# Tracing side-chain changes in a minibinder against SigG

The target is the ECF RNA polymerase sigma factor SigG from Bacteroidota.

Target sequence: MSKLEETFLGALEQNQQRLIRICSVYAKDAEDRKDLFQEVLVTIWQSMPSFQGKSSIGTWMYRITLNVCLGLQSRATKHRSRFIHMDSEAIGNIGGGDRVPEPHPRLDGLRSCIDKLNDADKAIIMLYLEELPYKDISDITGLSENNVAVKVMRIKTRLFNCLK

Starting binder: DELDEEIKDLAEAAIDEVEKLEEQGKYSEEEIQRWQLIAIDFFLRAFALYGLSEEEKEEIKEEAEEFLEFLREERKKQ

In silico complex, binder last:
Amino acid sequence: MSKLEETFLGALEQNQQRLIRICSVYAKDAEDRKDLFQEVLVTIWQSMPSFQGKSSIGTWMYRITLNVCLGLQSRATKHRSRFIHMDSEAIGNIGGGDRVPEPHPRLDGLRSCIDKLNDADKAIIMLYLEELPYKDISDITGLSENNVAVKVMRIKTRLFNCLK
Amino acid sequence: DELDEEIKDLAEAAIDEVEKLEEQGKYSEEEIQRWQLIAIDFFLRAFALYGLSEEEKEEIKEEAEEFLEFLREERKKQ
């Protein structure tokens, strides 16, 4: 096993659950999540020779994962086209009739509200949900820690108002 | 998956209760905003349940239940 493979597998073992959780937020179902995570793994592997150690490997992996999930890769990348496939079909009517529990209308709408955020704000809220310290979010996003805290509050307020 | 649905139900209810408290007009904008931020946080957690352990989900559920109980008690106060 090459040294590069050892480094990749070790970092993956320590970080993969967090990467999977990030993918899960953008995926519409479990199959889509698996496809998205597979794309993340391929992208991380292909980028390993370029890793310069300016950040921890976990932070670097988070950046790649967010870029893949948000489609921030090169404008010409086929990977972006594959993950922009959106099914906007509403699963409205449940045949069943009388006392069927209501779906979660606000929760179904949350994806739409998150999609309205710019890419920087999407990244901030996703890293916040991973419970990363603001210092780490600052390192990943390039914003000051104070800016991260302010943006988290503003994003939450914006999402609440969008969901009303 | 039943646990997932329970957490989603609690998150929806928390937003509803904050809206009712806002409509009462008894609270400062700062207090309402704090409760809005907490309610939306549960909503975001309910959105991102995939990949969490059952124990992590139970913790989220318990926290949401406590918050919802607090909001309902606040609404009953004169």
């Amino acid at each position: 096993m090459s040294k590069l493979e050892e480094t990749f597998l070790g970092a993956l073992e320590q970080n993969q659950q967090r990467l999977i959780r990030i993918c899960s937020v953008y995926a519409k179902d479990a199959e889509d999540r698996k496809d998205l995570f597979q794309e993340v793994l391929v992208t991380i592997w292909q980028s390993m020779p370029s890793f310069q150690g300016k950040s921890s490997i976990g932070t670097w992996m988070y950046r790649i994962t967010l870029n893949v999930c948000l489609g921030l890769q090169s404008r010409a990348t086929k990977h972006r086209s594959r993950f922009i496939h959106m099914d906007s079909e509403a699963i409205g009517n449940i045949g069943g009739g009388d006392r069927v529990p209501e779906p979660h209308p606000r929760l179904d709408g949350l994806r739409s509200c998150i999609d309205k955020l710019n890419d920087a704000d999407k990244a901030i809220i996703m890293l916040y949900l991973e419970e990363l310290p603001y210092k780490d979010i600052s390192d990943i996003t390039g914003l000051s820690e104070n800016n991260v805290a302010v943006k988290v509050m503003r994003i939450k307020t914006r999402l609440f108002n969008c969901l009303k | 998956d039943e646990l997932d649905e329970e957490i989603k139900d609690l998150a929806e209810a928390a937003i509803d209760e904050v809206e009712k408290l806002e409509e009462q007009g008894k609270y400062s904008e700062e207090e309402i905003q704090r409760w809005q931020l907490i309610a939306i946080d549960f909503f975001l957690r309910a959105f991102a349940l995939y990949g969490l352990s059952e124990e992590e989900k139970e913790e989220i559920k318990e926290e949401a239940e406590e918050f919802l109980e607090f909001l309902r008690e606040e609404r009953k106060k004169q």

All structures and effects on binding described here are computed, and none has been checked by experiment.

## Ala46Ile

Ala46Ile is predicted to be tolerated, with no clear gain over the starting design, which serves as the first reference. On binder helix 2, alanine only grazes the target's Leu107, whereas isoleucine rests against it. Elsewhere, binder Tyr50 loses its hydrogen bond to target Arg33, possibly offsetting the added contact. The reference stays as it is.

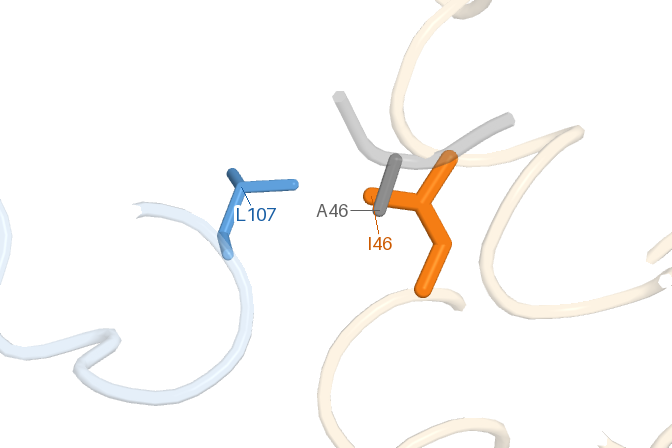
Ala46Ile, with the old side chain in gray, the new one in orange and target Leu107 in blue. These views use one predicted model apiece and draw its polar contacts as dashes; a bond that most other predictions lack is treated as absent in the text.

## Gln36Asn/Asp41Ser

Gln36Asn/Asp41Ser is expected to reduce affinity sharply. In helix 2 of the reference, Gln36 lies against target Phe160, while Asp41 forms a hydrogen bond with target Tyr128 and a salt bridge with Lys156. Shorter side chains might not reach these partners, but the mutant cannot be placed reliably on the target, so the cause is uncertain. Both changes are dropped.

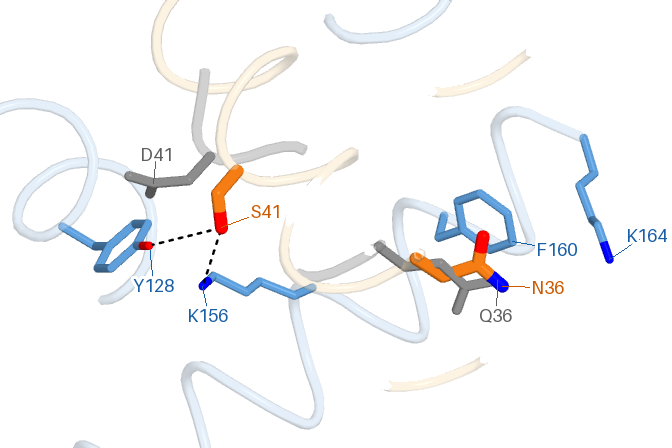
Gln36Asn/Asp41Ser with target Tyr128, Lys156, Phe160 and Lys164.

## Tyr50Glu

Tyr50Glu comes out ahead in the prediction and becomes the reference. The binder's loop tyrosine touches target Ser24 and hydrogen-bonds to Arg33; glutamate instead uses its backbone to bond to target Arg21. A negative charge plausibly suits these nearby arginines, although no salt bridge appears in this mutant.

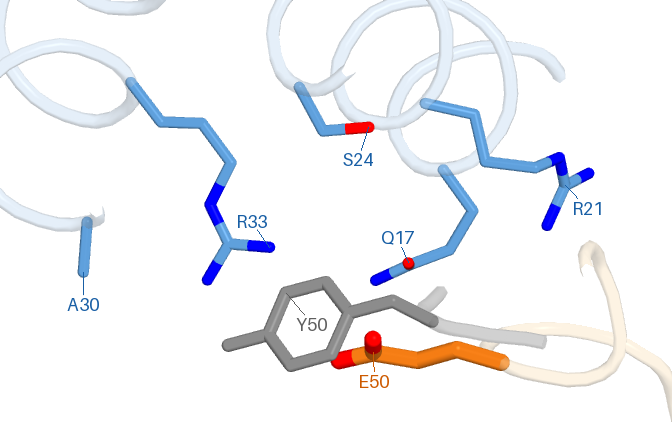
Tyr50Glu with target Gln17, Arg21, Ser24 and Arg33.

## Phe43Tyr

With Phe43Tyr, the modelled interaction gets much weaker, so phenylalanine stays. Either ring on binder helix 2 meets target Arg106, Leu107, Leu110 and Leu163, and the contacts alone do not explain the loss. One possibility is that tyrosine's hydroxyl gives up water among the leucines without finding a hydrogen-bond partner.

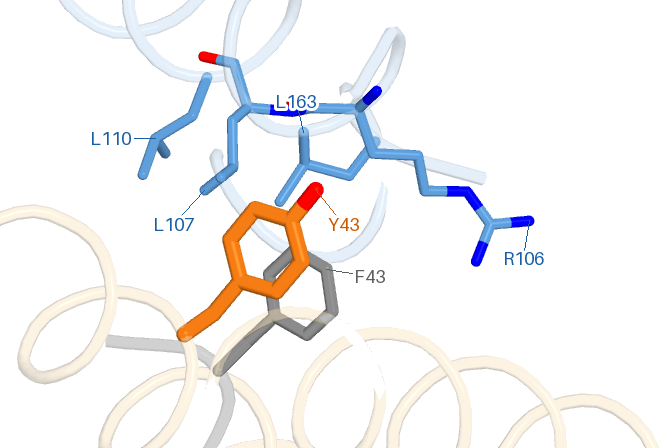
Phe43Tyr among target Arg106, Leu107, Leu110 and Leu163.

## Leu44Arg/Glu50Met

Leu44Arg/Glu50Met is predicted to be severely damaging and is discarded. In the reference, Leu44 on helix 2 touches target Ile125 and Lys156, and Glu50 bonds to target Arg21. The mutant has no trustworthy binding arrangement to compare. Placing a charge by a hydrophobic patch could be costly, as could removing the loop's acid.

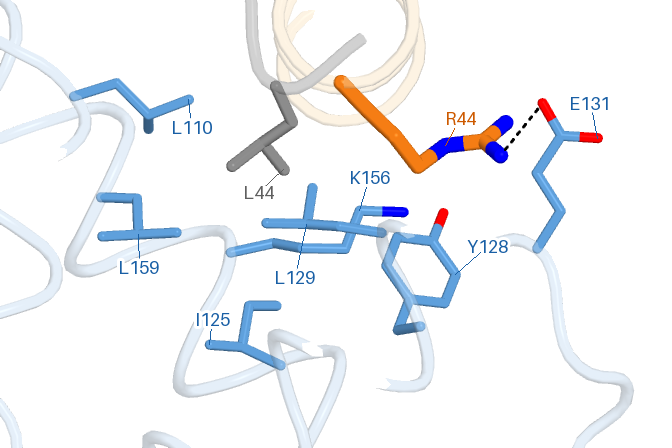
Leu44Arg with target residues including Leu110, Ile125, Leu129 and Lys156.

## Ala39Tyr

Ala39Tyr falls behind in the prediction and is not kept. Tyrosine on binder helix 2 leans on target Phe160, which alanine hardly reaches. However, binder Ile15 loses Phe160 and binder Phe43 loses target Leu110, suggesting that the new ring gains its contact at its neighbors' expense.

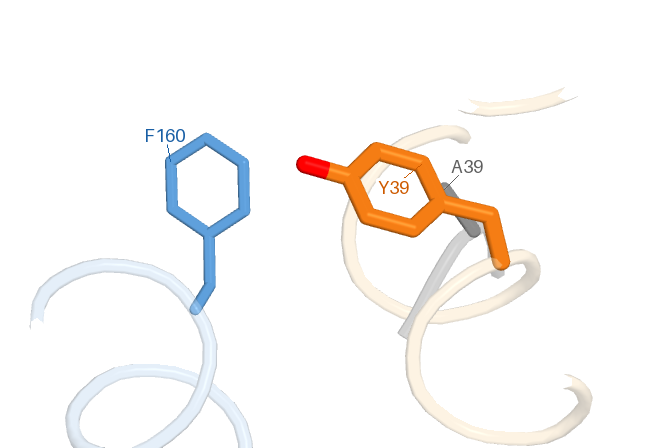
Ala39Tyr beside target Phe160.

## Ile15Phe

Ile15Phe is expected to enhance affinity and is carried forward. In the reference, this helix 1 isoleucine touches only target Phe160. Phenylalanine also reaches Arg106, Leu163 and Lys164. Its broad ring probably covers the hydrophobic residues and the carbon stems of the charged ones more fully, outweighing binder Phe43's lost contact with target Leu110.

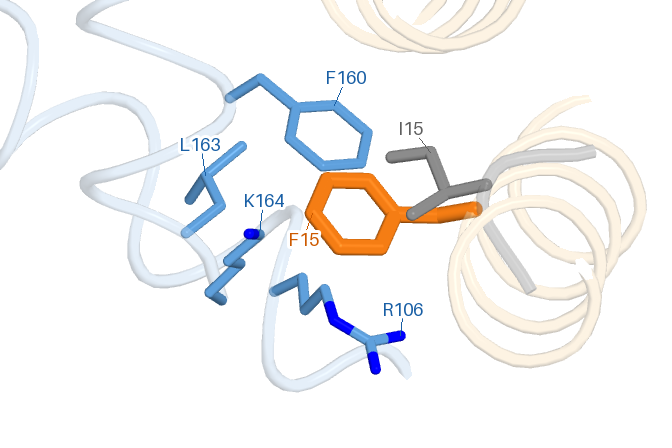
Ile15Phe with target Arg106, Phe160, Leu163 and Lys164.

## Phe15Trp/Gln36Leu

Phe15Trp/Gln36Leu comes out far behind in the prediction, leaving the reference unchanged. Both new side chains keep their predecessors' partners, but surrounding packing suffers: binder Val18, Asp41 and Phe47 no longer rest against target Phe160, Tyr128 and Leu129, respectively. Tryptophan may be too bulky, though its effect cannot be separated from that of leucine.

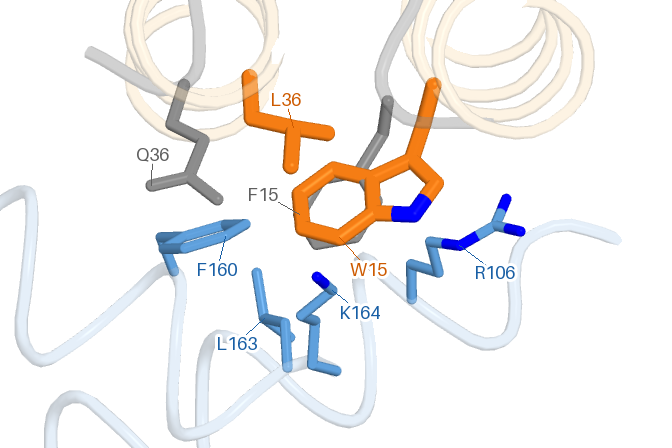
Phe15Trp/Gln36Leu with target Arg106, Phe160, Leu163 and Lys164.

## Glu12Asp/Asp41Phe

Glu12Asp/Asp41Phe weakens the modelled interaction and is set aside. On binder helix 1, the shorter Asp12 keeps the salt bridge to target Arg106 but loses glutamate's hydrogen bonds to the backbone of Arg106 and Leu107. Binder Phe41 still touches target Tyr128, yet cannot hydrogen-bond to it or pair with Lys156. Either loss of polar contacts could account for the result.

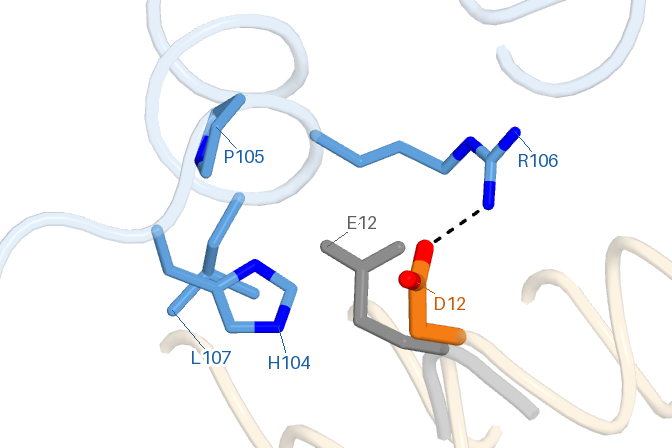
Glu12Asp with target His104, Pro105, Arg106 and Leu107.

## Ile40Val/Leu52Arg

Ile40Val/Leu52Arg is predicted to be advantageous, and both changes enter the reference. On helix 2, valine retains isoleucine's contacts with target Lys156, Leu159 and Phe160. In the binder loop, leucine only brushes target Arg18, whereas arginine forms a salt bridge with target Glu131 and bonds to the backbone of Leu129. These links may outweigh repulsion from Arg18, but neither change is tested alone.

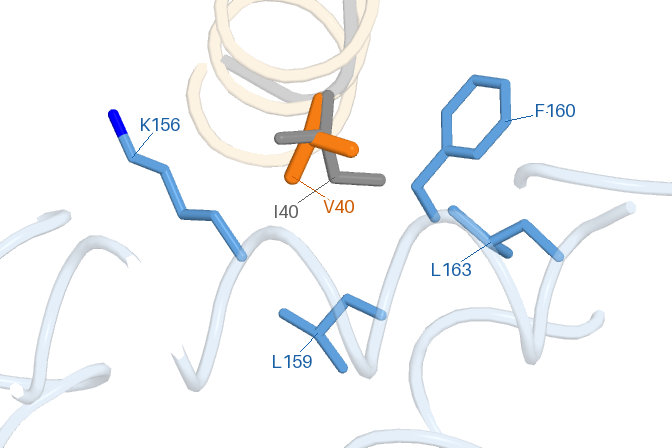
Ile40Val with target Lys156, Leu159, Phe160 and Leu163.

## Glu5Arg/Gln36Leu

Glu5Arg/Gln36Leu is expected to reduce affinity and is dropped. Glu5 on binder helix 1 hydrogen-bonds to target His104, despite sitting near the like-charged Glu102. Arginine finds no lasting partner, so relieving a repulsion need not create an attraction. Binder Leu36 still meets target Phe160, while binder Val18 again loses it. Either change may contribute.

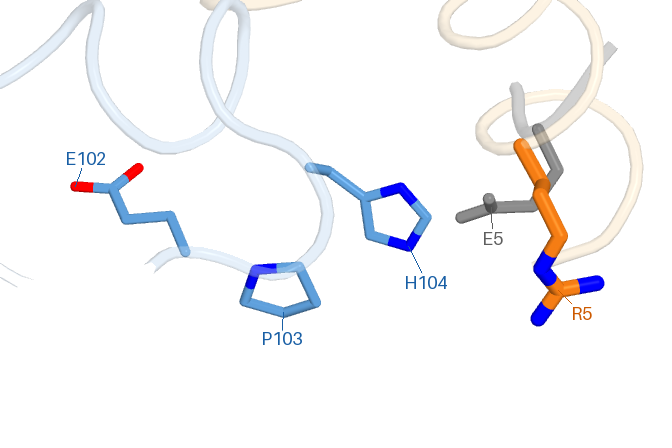
Glu5Arg near target Glu102, Pro103 and His104.

## Glu5Gln/Phe15Glu

Glu5Gln/Phe15Glu is predicted to be damaging, and the reference stands. Binder Gln5 preserves the hydrogen bond to target His104. Binder Glu15 keeps target Phe160 and Leu163 but loses the ring's contacts with Arg106 and Lys164, forming no salt bridge with either. Reduced packing is a likely cause, though this pair does not isolate it.

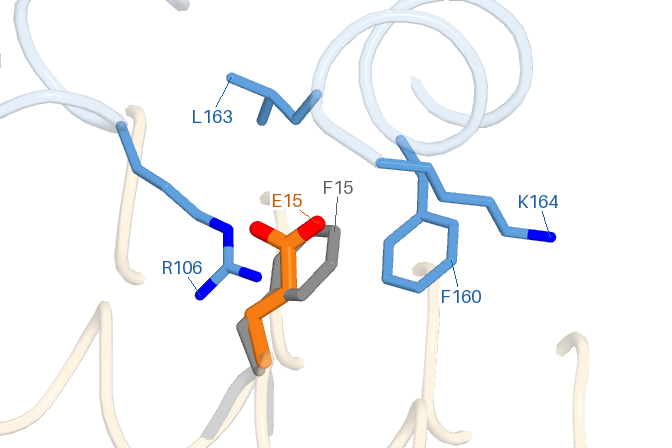
Phe15Glu with target Arg106, Phe160, Leu163 and Lys164.

## Leu44Phe

Leu44Phe comes out about level in the prediction and is not adopted. The binder's leucine touches target Ile125, Tyr128, Leu129 and Lys156, and phenylalanine adds Leu110 and Leu159. Binder Val40, Asp41 and Phe47 each give up some packing, so the larger side chain seems mainly to redistribute contact.

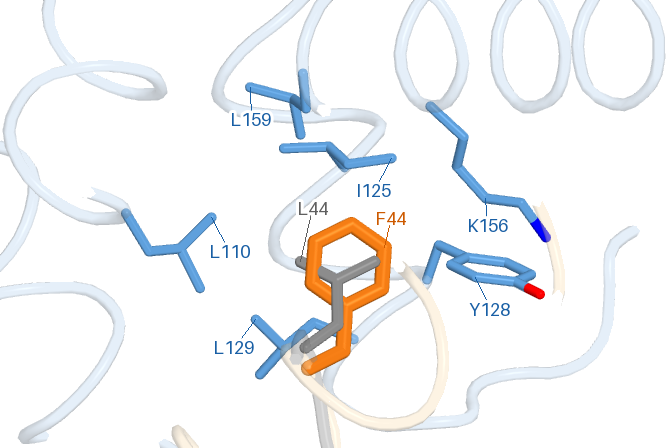
Leu44Phe with target Leu110, Ile125, Tyr128, Leu129, Lys156 and Leu159.

## Phe47Asn

With Phe47Asn, the modelled interaction gets weaker. The ring on binder helix 2 spans target Arg21, Val25, Leu110, Arg111, Ile114 and Leu129, while asparagine reaches only Leu110. A small polar amide is probably a poor cover for this largely hydrophobic surface. Phenylalanine is retained.

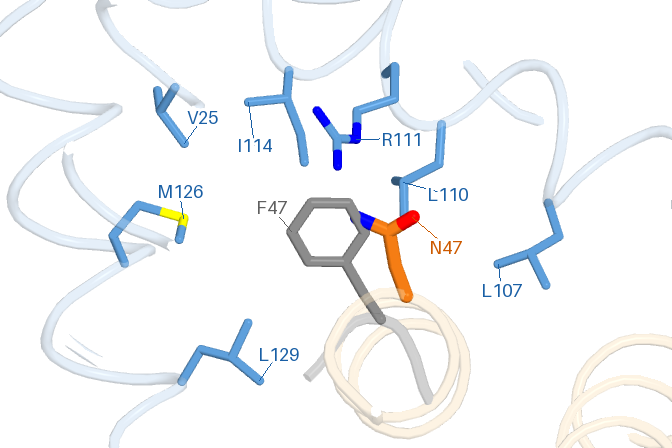
Phe47Asn with target residues including Val25, Leu110, Arg111, Ile114 and Leu129.

## Leu37His/Ala48Phe

Leu37His/Ala48Phe is expected to enhance affinity and becomes the reference. On helix 2, histidine keeps leucine's contacts with target Met153 and Lys156 and adds hydrogen bonds to Thr157 and the Met153 backbone. In the binder loop, alanine meets only target Arg21, whereas phenylalanine extends to Val25, Ile114, Met126 and Leu129.

Binder Glu50 also gains a salt bridge to target Arg33, although binder Leu44 loses some packing. The new polar bonds and the hydrophobic coverage may both help, but their shares are unknown.

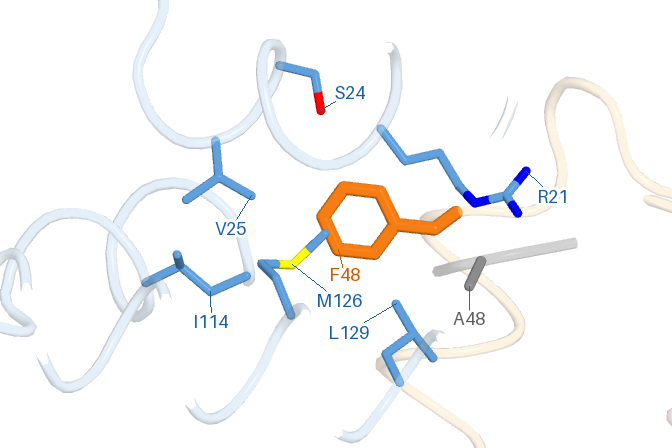
Ala48Phe with target Arg21, Val25, Ile114, Met126 and Leu129.

## Lys20Glu/Glu56Arg

Lys20Glu/Glu56Arg leaves predicted affinity essentially unchanged, so the reference stays. Position 20 on binder helix 1 makes no persistent target contact with either side chain. On helix 3, Arg56 gains a salt bridge to target Glu131, where glutamate has no stable partner. Such a pair may add little if water competes for both charges.

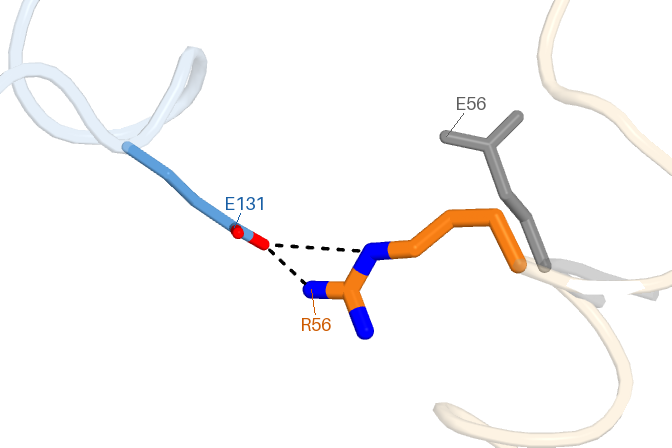
Glu56Arg beside target Glu131.

## The resulting design

The best design carries Ile15Phe/Leu37His/Ile40Val/Ala48Phe/Tyr50Glu/Leu52Arg. It comes out far ahead of the start in the prediction, and its interface is modelled with confidence.

Final binder: DELDEEIKDLAEAAFDEVEKLEEQGKYSEEEIQRWQHIAVDFFLRAFFLEGRSEEEKEEIKEEAEEFLEFLREERKKQ

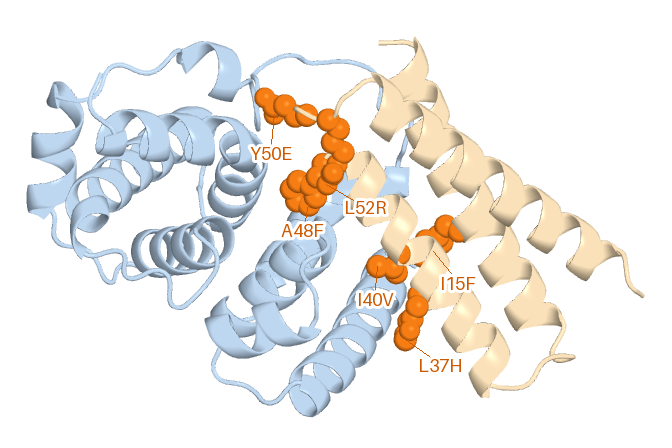
The final complex, with the target in pale blue, the binder in pale orange and side chains that differ from the start as orange spheres.

## What SigG wants from a binder

The predictions favor a hydrophobic center rich in phenylalanine. Binder Phe15 covers target Phe160 and Leu163, Phe43 meets target Leu107 and Leu163, and Phe47 lies over target Leu107 and Leu110. Binder Phe48, introduced together with His37, extends this surface to target Val25, Ile114 and Met126. Valine is enough at binder position 40, and position 44 accepts leucine or phenylalanine.

Around that center, the favored designs keep well-matched polar groups. Binder Glu12, Asp16 and Glu19 pair with target Arg106, Glu22 with target Lys164, and Asp41 with target Lys156 and Tyr128. Binder Glu5 and Asp9 hydrogen-bond to target His104, and His37 to target Thr157. In the binder loop, glutamate is preferred to tyrosine at position 50. The role of Arg52 is less certain, since its salt bridge to target Glu131 is absent from the final model.

The predictions argue against a hydroxyl on the ring at binder position 43, a small polar residue at 47 and a bulky ring at 39. Paired changes give more tentative warnings against tryptophan or glutamate at 15, arginine at 5 or 44, shortening Glu12, and replacing Gln36 or Asp41. Added bulk looks most promising where it reaches uncovered target surface with little disturbance to existing contacts.